# Antibody replacements against an Arm DNA-binding domain-containing protein

The target is an Arm DNA-binding domain-containing protein from Sphingobacteriaceae.

Target sequence: MEQEKRSTFKLLFYLKKNEPKKNGNVPVMGRITIDGIPKSFSTKLDINPNNWDLKHGRVLGKSAQALGTNLKLDNIRVRINKIYDDMLKDEGFATAQKVKLSFLGVGVMDDAILKVFKEQNEDFEKMVTSRPVGR

Starting antibody Fv, with VH and VL each numbered sequentially: VH: EVQLVQSGAEVKKPGSSVKVSCKASGGTFSNSNISWVRQAPGQGLEWMGVIIVAYRIANYAQKFQGRVTITADESTSTAYMELSSLRSEDTAVYYCARGWYFVFPLSSWGQGTLVTVSS VL: NFMLTQPHSVSESPGKTVTISCTRSSGSIESNDVQWYQQRPGSAPTTVIYENDYRSSGVPDRFSGSIDSSSNSASLTISGLKTEDEADYYCQSSELPTLLVVFGGGTKLTVL

The two are predicted to dock like this:
């Protein structure tokens, strides 16, 4: 008998206003909530808090900085949604911890791979900047 | 639900090599990490190494560095562990076990493959 | 680079509670999630606890996991002990980005 798989998922971005940087910007955090259990992570982005749309969790305006930051936030959302969806299909369940660790592990591994290639071959960087998703 | 099916038992001579296969069904193979864990008679579980299939990155326990090679073939959804320079103390049941990307609850285990090293 | 130390064996009577410890030698037990596996003779291991205290599907709620930062250890607790709980139990943790997986030495549980 096939067992029904149920899960709730939410991702939102928020500002860590109690930790301003020297330039007055504040860190942008993400929060993954699965089945009521939240896990937060750093997006490694920061923004002027006066430019933040609290309701929609994104940067206001059409400046190059606003568009660039929002593109990065959108990319994070796409990657996390894909991890969550794939995890549900493959595992039959997901936890906020597993999704968070999977997302952060991809970023750490990509950075480590890029650093090794730069140290061994200065021309190799152009090959890495177009690396396909999941390869 | 992912299932892992391993190749059959093997009897090997000292100094030779063995290559054990682990075929996955269900799920998405490229999203897996596959660990190899062995268990000598009467002993505990001993982790040998892992491959992160999507990145084709493997890491090995220091004890096996230089003797073990872990690979994966996405077209057949199969991982492999090859252990070289076999000795009698390599006699063990060899398990493959699956985690998710970089996350190491090993949620699925193969049935095990007995490798016997004797002269 | 770190080790997980378990008692070699534990025993207890049916209906009682047993606790199996898993002590981390270096670094914090909180740094990485702890899993617990059950292995019956002749069988592959199965996961009973993941992410420190979550039970796998089908595992009775008399199984529970915990961690204790002050002793730098994890624990598997089995209450209402039954004879079918007699098995070997392993704790396991990991490190990222080094891709290191570490198992404890295993604990033989005997139900008298």
């Amino acid at each position: 008998m096939e067992q029904e798989k149920r899960s709730t998922f939410k991702l939102l971005f928020y500002l860590k206003k109690n930790e301003p940087k020297k330039n007055g910007n504040v860190p942008v955090m993400g929060r993954i909530t699965i089945d009521g259990i939240p896990k937060s992570f750093s997006t490694k982005l920061d923004i002027n808090p006066n430019n933040w749309d609290l309701k929609h969790g994104r940067v206001l305006g059409k400046s190059a900085q606003a568009l660039g930051t929002n593109l990065k936030l959108d990319n994070i959302r796409v990657r996390i949604n894909k991890i969550y969806d794939d995890m549900l299909k493959d595992e039959g369940f997901a936890t906020a911890q597993k999704v968070k660790l999977s997302f952060l592990g991809v970023g750490v591994m990509d950075d480590a791979i890029l650093k090794v290639f730069k140290e061994q071959n200065e021309d190799f960087e152009k090959m890495v900047t177009s690396r396909p998703v999941g390869r | 639900e992912v299932q892992l099916v391993q190749s059959g038992a093997e009897v090997k001579k000292p100094g030779s090599s063995v290559k054990v296969s682990c075929k996955a069904s269900g799920g998405t193979f490229s999203n897996s990490n596959i660990s190899w864990v062995r268990q000598a008679p009467g002993q505990g579980l001993e982790w040998m190494g892992v491959i992160i299939v999507a990145y084709r990155i493997a890491n090995y326990a220091q004890k096996f560095q230089g003797r073990v090679t872990i690979t994966a073939d996405e077209s057949t959804s199969t991982a492999y562990m090859e252990l070289s320079s076999l000795r009698s103390e390599d006699t063990a049941v060899y398990y493959c076990a699956r985690g998710w990307y970089f996350v190491f609850p090993l949620s699925s285990w193969g049935q095990g493959t007995l490798v016997t090293v004797s002269s | 680079n770190f080790m997980l130390t378990q008692p070699h064996s534990v025993s207890e009577s049916p209906g009682k509670t047993v606790t199996i410890s898993c002590t981390r030698s270096s670094g914090s037990i909180e740094s990485n999630d702890v899993q617990w596996y059950q292995q019956r003779p002749g069988s592959a291991p199965t996961t009973v606890i993941y992410e420190n205290d979550y039970r796998s599907s089908g595992v009775p709620d008399r199984f529970s996991g915990s961690i204790d930062s002050s002793s730098n250890s994890a624990s598997l607790t089995i209450s209402g002990l039954k004879t079918e709980d007699e098995a070997d139990y392993y704790c396991q943790s990991s490190e990222l980005p080094t891709l290191l997986v570490v198992f404890g030495g295993g604990t033989k549980l005997t139900v008298l």

All structures and outcomes here come from computational prediction, and none has been measured in an assay.

## VH Ser107Gly + VL Glu51Arg

The first candidate pairs VH Ser107Gly in CDR-H3 with VL Glu51Arg in CDR-L2. The predicted outcome is a loss of affinity. One replacement removes a hydroxyl-bearing side chain and the other reverses a charge, but neither this candidate nor the start can be placed reliably on the target, so contacts cannot explain the result. The start remains the working design.

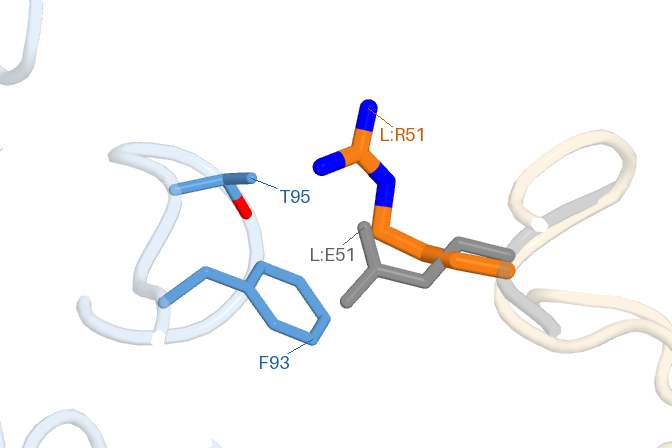
VL Glu51Arg near target Phe93 and Thr95, with the old binder laid onto the new pose, the old side chain gray, the new one orange and target residues blue. Here and below, any dashes link polar atoms that lie close in one sampled model; some don't hold up in repeat predictions, and the text doesn't count them.

## VL Leu96Phe

The predicted affinity conferred by VL Leu96Phe, in CDR-L3, exceeds that of the working design. The antibody now takes a defined position, with the new ring against target Gly105, Val108 and Met109. Glycine leaves room on a helix surface, which a broad nonpolar side chain plausibly fills. The replacement is kept.

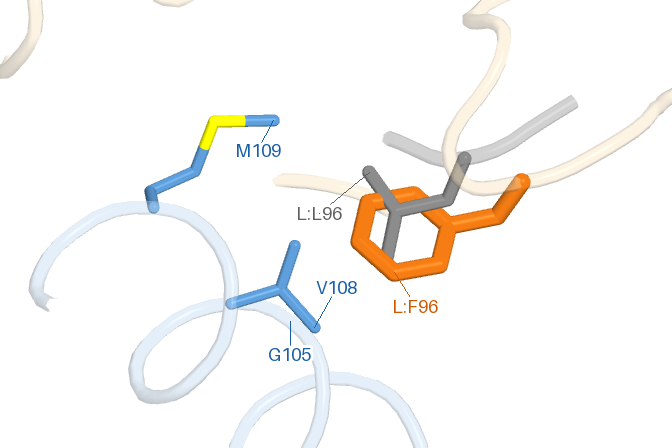
VL Leu96Phe with target Gly105, Val108 and Met109.

## VH Trp100Lys + VL Glu51Val

Due to VH Trp100Lys + VL Glu51Val, the modelled interaction is severely undermined. In the working design, VH Trp100 of CDR-H3 lies across target Asp86, Met87, Asp90 and Glu91, while VL Glu51 hydrogen-bonds to target Thr95 and contacts Gln97. With both replaced, no dependable binding geometry emerges. Lysine might seem suited to that acidic patch, but it lacks tryptophan's broad surface. Either replacement could be responsible, and both are dropped.

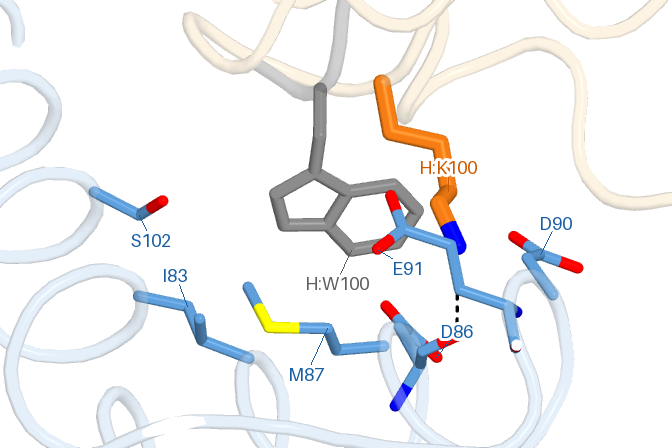
VH Trp100Lys among target Ile83, Asp86, Met87, Asp90 and Glu91.

## VH Pro105Leu + VH Ser107Arg

Carrying VH Pro105Leu + VH Ser107Arg, both in CDR-H3, the predicted complex appears far more stable than that of the working design. Where serine only grazes target Glu91, arginine forms a salt bridge with it, hydrogen-bonds to its backbone and rests against target Phe93. Leucine brushes target Phe93 and Lys98, whereas proline has no consistent contact.

The antibody also shifts: VL Glu51 gains a salt bridge to target Lys98, and VL Phe96 leaves target Met109. The gain could come from the new charge pairs, from freeing the loop of proline's constraint, or both. The pair is carried forward.

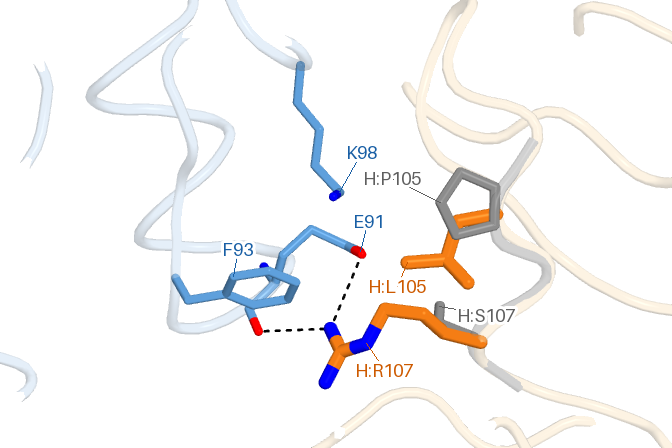
VH Pro105Leu + VH Ser107Arg with target Glu91, Phe93 and Lys98.

## VL Pro97Arg

For VL Pro97Arg, in CDR-L3, the predicted outcome is a gain of affinity. Its own contacts do not explain this, since arginine touches target Val108 more lightly than proline does. However, neighboring VL Phe96 gains a contact with target Leu101, so removing proline may let the loop settle differently. VL Arg97 joins the working design.

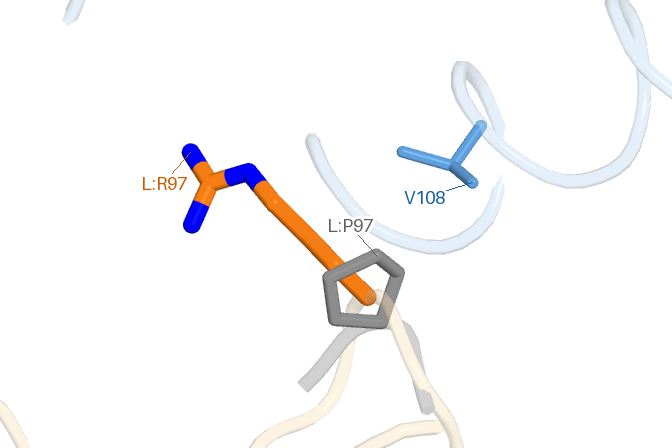
VL Pro97Arg beside target Val108.

## VH Phe102Ser + VL Ser56Lys

The expected affinity with VH Phe102Ser + VL Ser56Lys trails far behind that of the working design. VH Phe102, in CDR-H3, covers target Ser102, Gly105, Val106 and Met109, while VL Ser56, in CDR-L2, makes no lasting contact. The candidate has no trustworthy placement. Stripping the ring from a largely nonpolar patch is the likelier cause, though it is not tested alone. Neither replacement is kept.

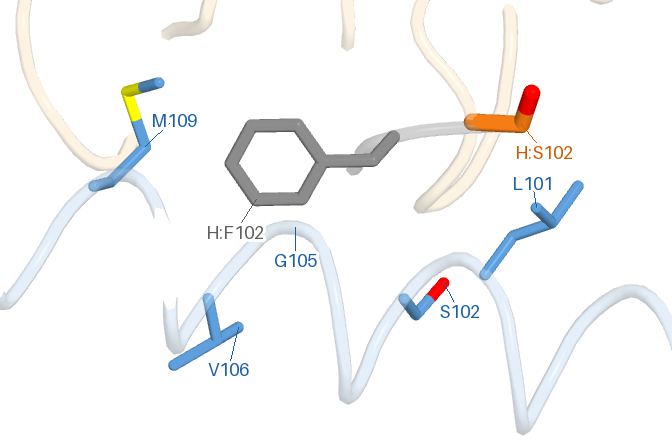
VH Phe102Ser, laid onto the earlier design's pose, with target Ser102, Gly105, Val106 and Met109.

## VH Tyr101Phe + VL Phe96Leu

With VH Tyr101Phe + VL Phe96Leu, the computed interaction is reinforced. Without its hydroxyl, the CDR-H3 ring keeps target Val106 and also meets Ser102. VL position 96, back to its starting leucine, holds target Leu104 and Gly105 but gives up Leu101. Elsewhere, VL Leu99 reaches target Met109 and VH Tyr55 loses target Ile113. The less polar ring may fit the helix better, but the two effects cannot be separated. Both replacements are adopted.

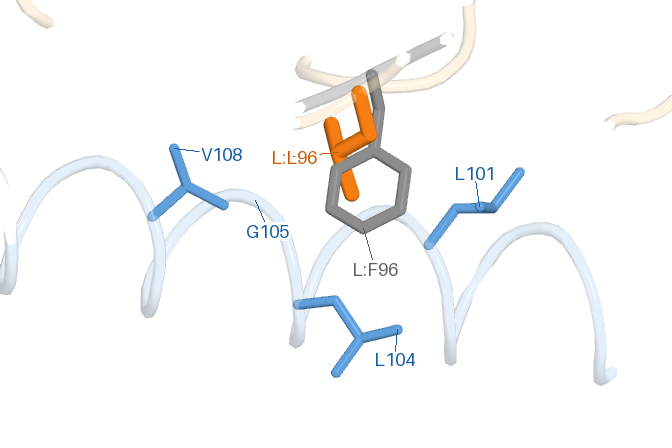
VL Phe96Leu with target Leu101, Leu104, Gly105 and Val108.

## VH Trp100Tyr + VH Val103Leu

Carrying VH Trp100Tyr + VH Val103Leu, the modelled complex appears much less stable than that of the working design. VH Trp100 by now spans target Ile83, Asp86, Met87, Asp90 and Glu91 and hydrogen-bonds to Asp90, while VH Val103 leans on target Lys98. After these CDR-H3 changes, the antibody's position becomes uncertain. Tyrosine may not reproduce the indole's shape and hydrogen bond, or leucine may crowd the loop. The pair is set aside.

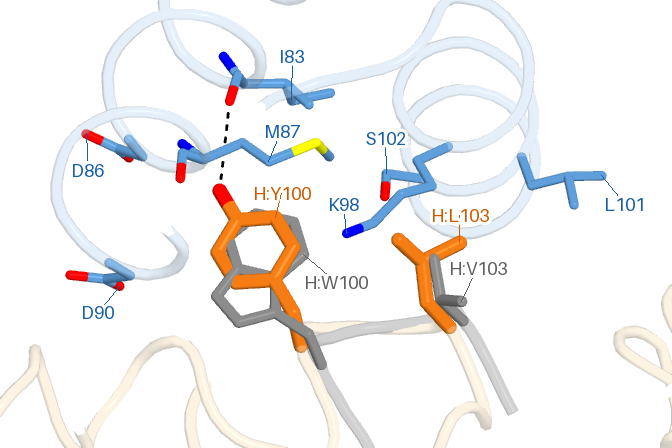
VH Trp100Tyr + VH Val103Leu with target residues including Ile83, Met87, Asp90 and Lys98.

## VH Phe101Trp + VL Glu51Gln

This candidate combines VH Phe101Trp + VL Glu51Gln. The prediction is a large loss of affinity. Tryptophan only skims target Ser102 and loses Val106, suggesting a poor fit for the larger ring. Glutamine preserves the contacts with target Thr95 and Gln97 but, being neutral, cannot form the salt bridge to Lys98. Although VH Tyr55 regains target Ile113, the working design stays as it is.

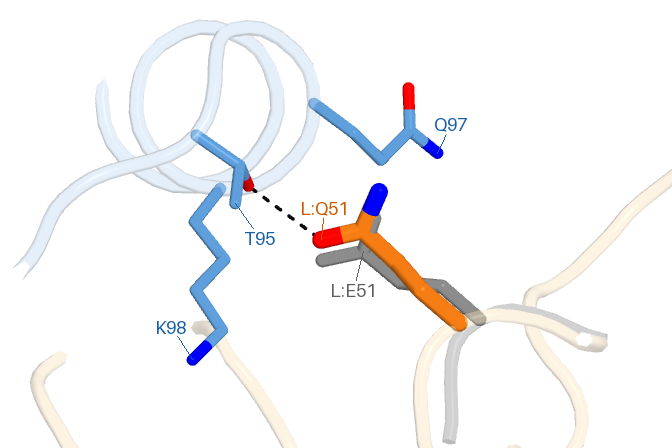
VL Glu51Gln with target Thr95, Gln97 and Lys98.

## VH Tyr55Arg

The predicted affinity conferred by VH Tyr55Arg, in CDR-H2, trails that of the working design. Tyrosine sits against target Met109, whereas arginine makes only glancing contact with target Val106, Met109 and Asp110. No salt bridge appears despite the nearby acid. An aromatic face probably suits methionine better than a flexible charged chain does, and tyrosine stays.

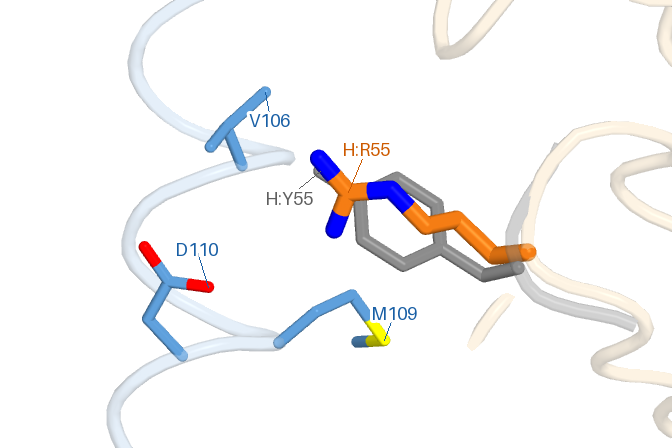
VH Tyr55Arg with target Val106, Met109 and Asp110.

## VL Tyr54Gln + VL Leu99Phe

After VL Tyr54Gln + VL Leu99Phe, the modelled interaction is essentially undisturbed. In CDR-L2, glutamine loses tyrosine's faint contact with target Ile37. In CDR-L3, phenylalanine keeps target Met109 and adds Val108. The effects may both be small, or they may cancel. Neither replacement is carried forward.

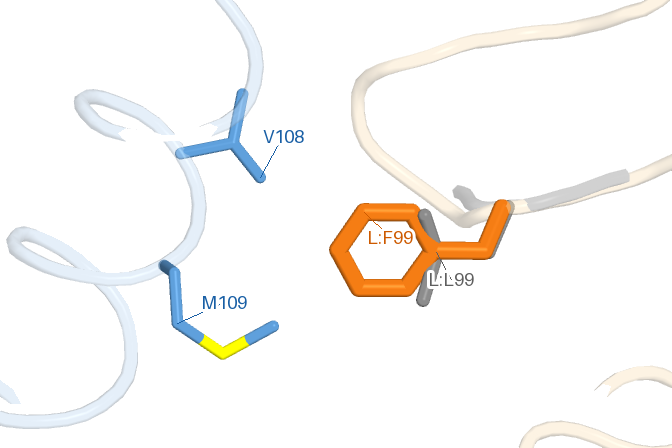
VL Leu99Phe with target Val108 and Met109.

## VL Arg97Lys

Carrying VL Arg97Lys, the predicted complex appears about as stable as that of the working design. Both side chains are positive and only just reach target Val108, so the target probably sees little difference. Arginine is retained.

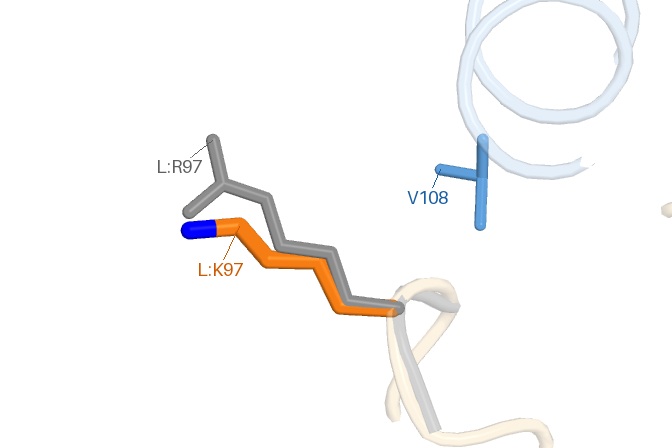
VL Arg97Lys beside target Val108.

## VH Leu105Ser + VL Glu51Gln

For VH Leu105Ser + VL Glu51Gln, the predicted outcome is a steep loss of affinity. Serine gives up leucine's light contact with target Lys98. Glutamine still hydrogen-bonds to target Thr95 and touches Lys98, but the salt bridge and the Gln97 contact disappear. VH Arg107 also loses its hydrogen bond to the backbone of target Glu91, suggesting that the disturbance spreads. Both replacements are discarded.

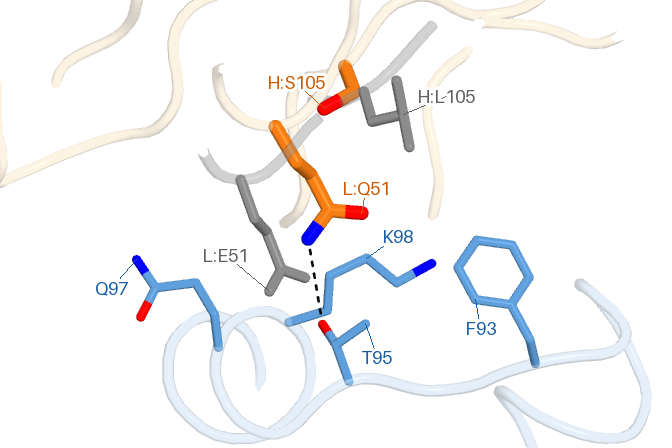
VH Leu105Ser + VL Glu51Gln with target Phe93, Thr95, Gln97 and Lys98.

## VL Arg97Asn

The computed affinity with VL Arg97Asn roughly equals that of the working design. Short, neutral asparagine grazes target Val108 just as arginine and lysine do. This suggests that the earlier gain here comes from removing proline rather than adding charge. The working design keeps arginine.

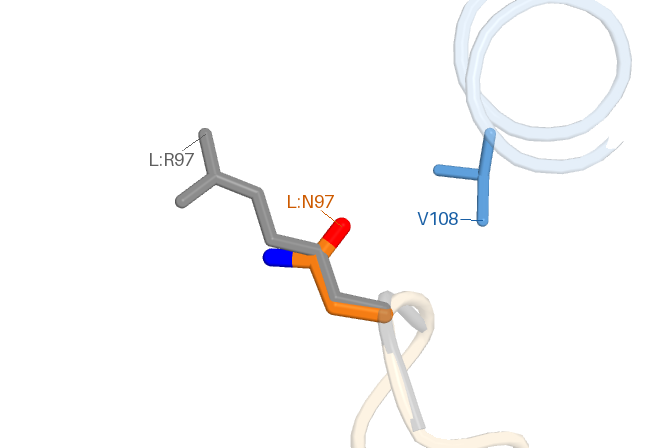
VL Arg97Asn beside target Val108.

## VH Phe101Gly + VH Arg107Ser

With VH Phe101Gly + VH Arg107Ser, the predicted strength of the interaction is about unchanged. Glycine loses target Val106 and scarcely reaches Ser102. Serine keeps only a trace of contact with target Glu91, without the salt bridge, the backbone hydrogen bond or the contact with Phe93.

These losses do not explain the level result, and they caution against crediting VH Arg107 alone for the earlier large gain. The pair is not adopted.

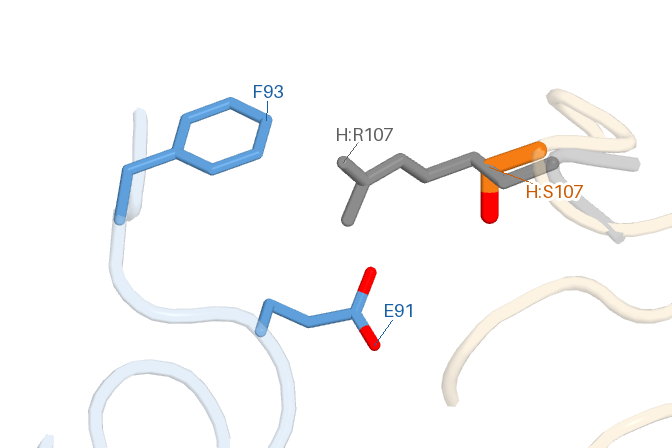
VH Arg107Ser with target Glu91 and Phe93.

## VH Phe102Tyr + VH Leu105Gln

Carrying VH Phe102Tyr + VH Leu105Gln, the modelled complex appears far less stable than that of the working design. Tyrosine holds target Gly105, Val106 and Met109 but loses Ser102, while glutamine lies more fully against target Lys98 than leucine does. Elsewhere, VH Tyr55 leaves target Met109, and VL Glu51 loses its salt bridge to target Lys98. Added polarity at either position could be unsettling these neighbors. Neither replacement is kept.

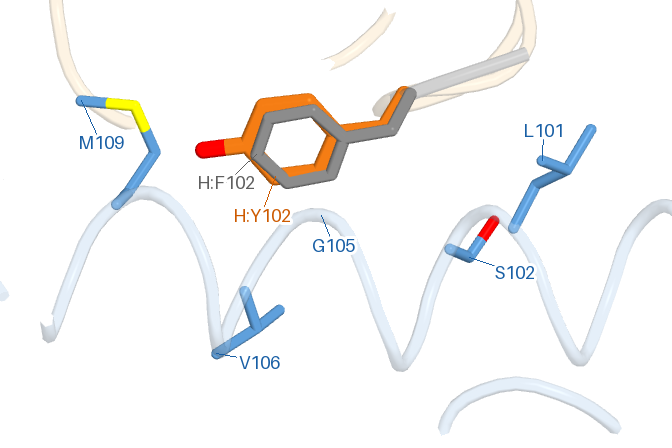
VH Phe102Tyr with target Leu101, Ser102, Gly105, Val106 and Met109.

## The final design

The best design in the series carries VH Tyr101Phe + VH Pro105Leu + VH Ser107Arg + VL Pro97Arg, with VL position 96 back at leucine. It ranks far above the start, and its interface is predicted with confidence.

Final sequence: VH: EVQLVQSGAEVKKPGSSVKVSCKASGGTFSNSNISWVRQAPGQGLEWMGVIIVAYRIANYAQKFQGRVTITADESTSTAYMELSSLRSEDTAVYYCARGWFFVFLLRSWGQGTLVTVSS VL: NFMLTQPHSVSESPGKTVTISCTRSSGSIESNDVQWYQQRPGSAPTTVIYENDYRSSGVPDRFSGSIDSSSNSASLTISGLKTEDEADYYCQSSELRTLLVVFGGGTKLTVL

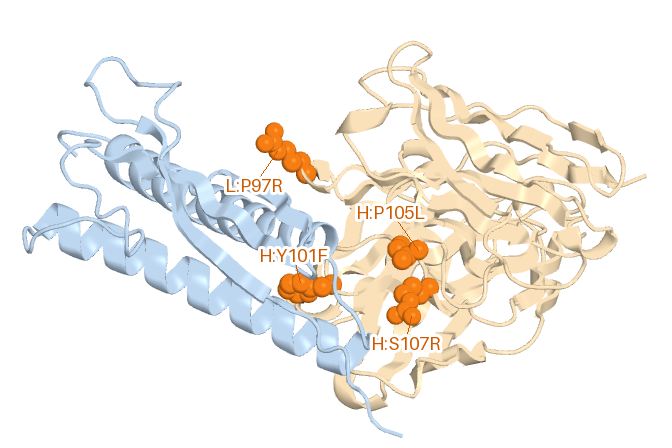
The whole final complex, with the target pale blue, the antibody pale orange and side chains that differ from the start as orange spheres.

## What this target wants from a binder

The predictions favor nonpolar cover for the target's helices, led by CDR-H3. VH Trp100 lies along the stretch from target Ile83 to Glu91 and hydrogen-bonds to Asp90, while VH Phe102 covers the patch around target Gly105 and Val106. VH Tyr55 and VL Leu99 meet target Met109, VL Leu96 meets target Leu104 and Gly105, and VH Val103 rests on target Lys98.

They also favor an acid at VL position 51, facing target Thr95 and Lys98, and leucine at VH position 105. Every candidate that gives up either fares worse, though always with a second replacement present. Polar contacts complete the site: VH Thr28 and Asn31 hydrogen-bond to target Asp90, VL Asp33 hydrogen-bonds to target Gln97, and VH Arg98 and Arg107 pair with target Glu91.

There is latitude at VL position 97, where arginine, lysine and asparagine rank alike, and VH Phe101 and Arg107 can be trimmed together at little predicted cost. The predictions disfavor proline at VL position 97 and arginine at VH position 55. On the weaker evidence of paired replacements, they also argue against replacing VH Trp100, enlarging VH Phe101 or Val103, making VH Phe102 more polar, or placing proline or a polar side chain at VH position 105.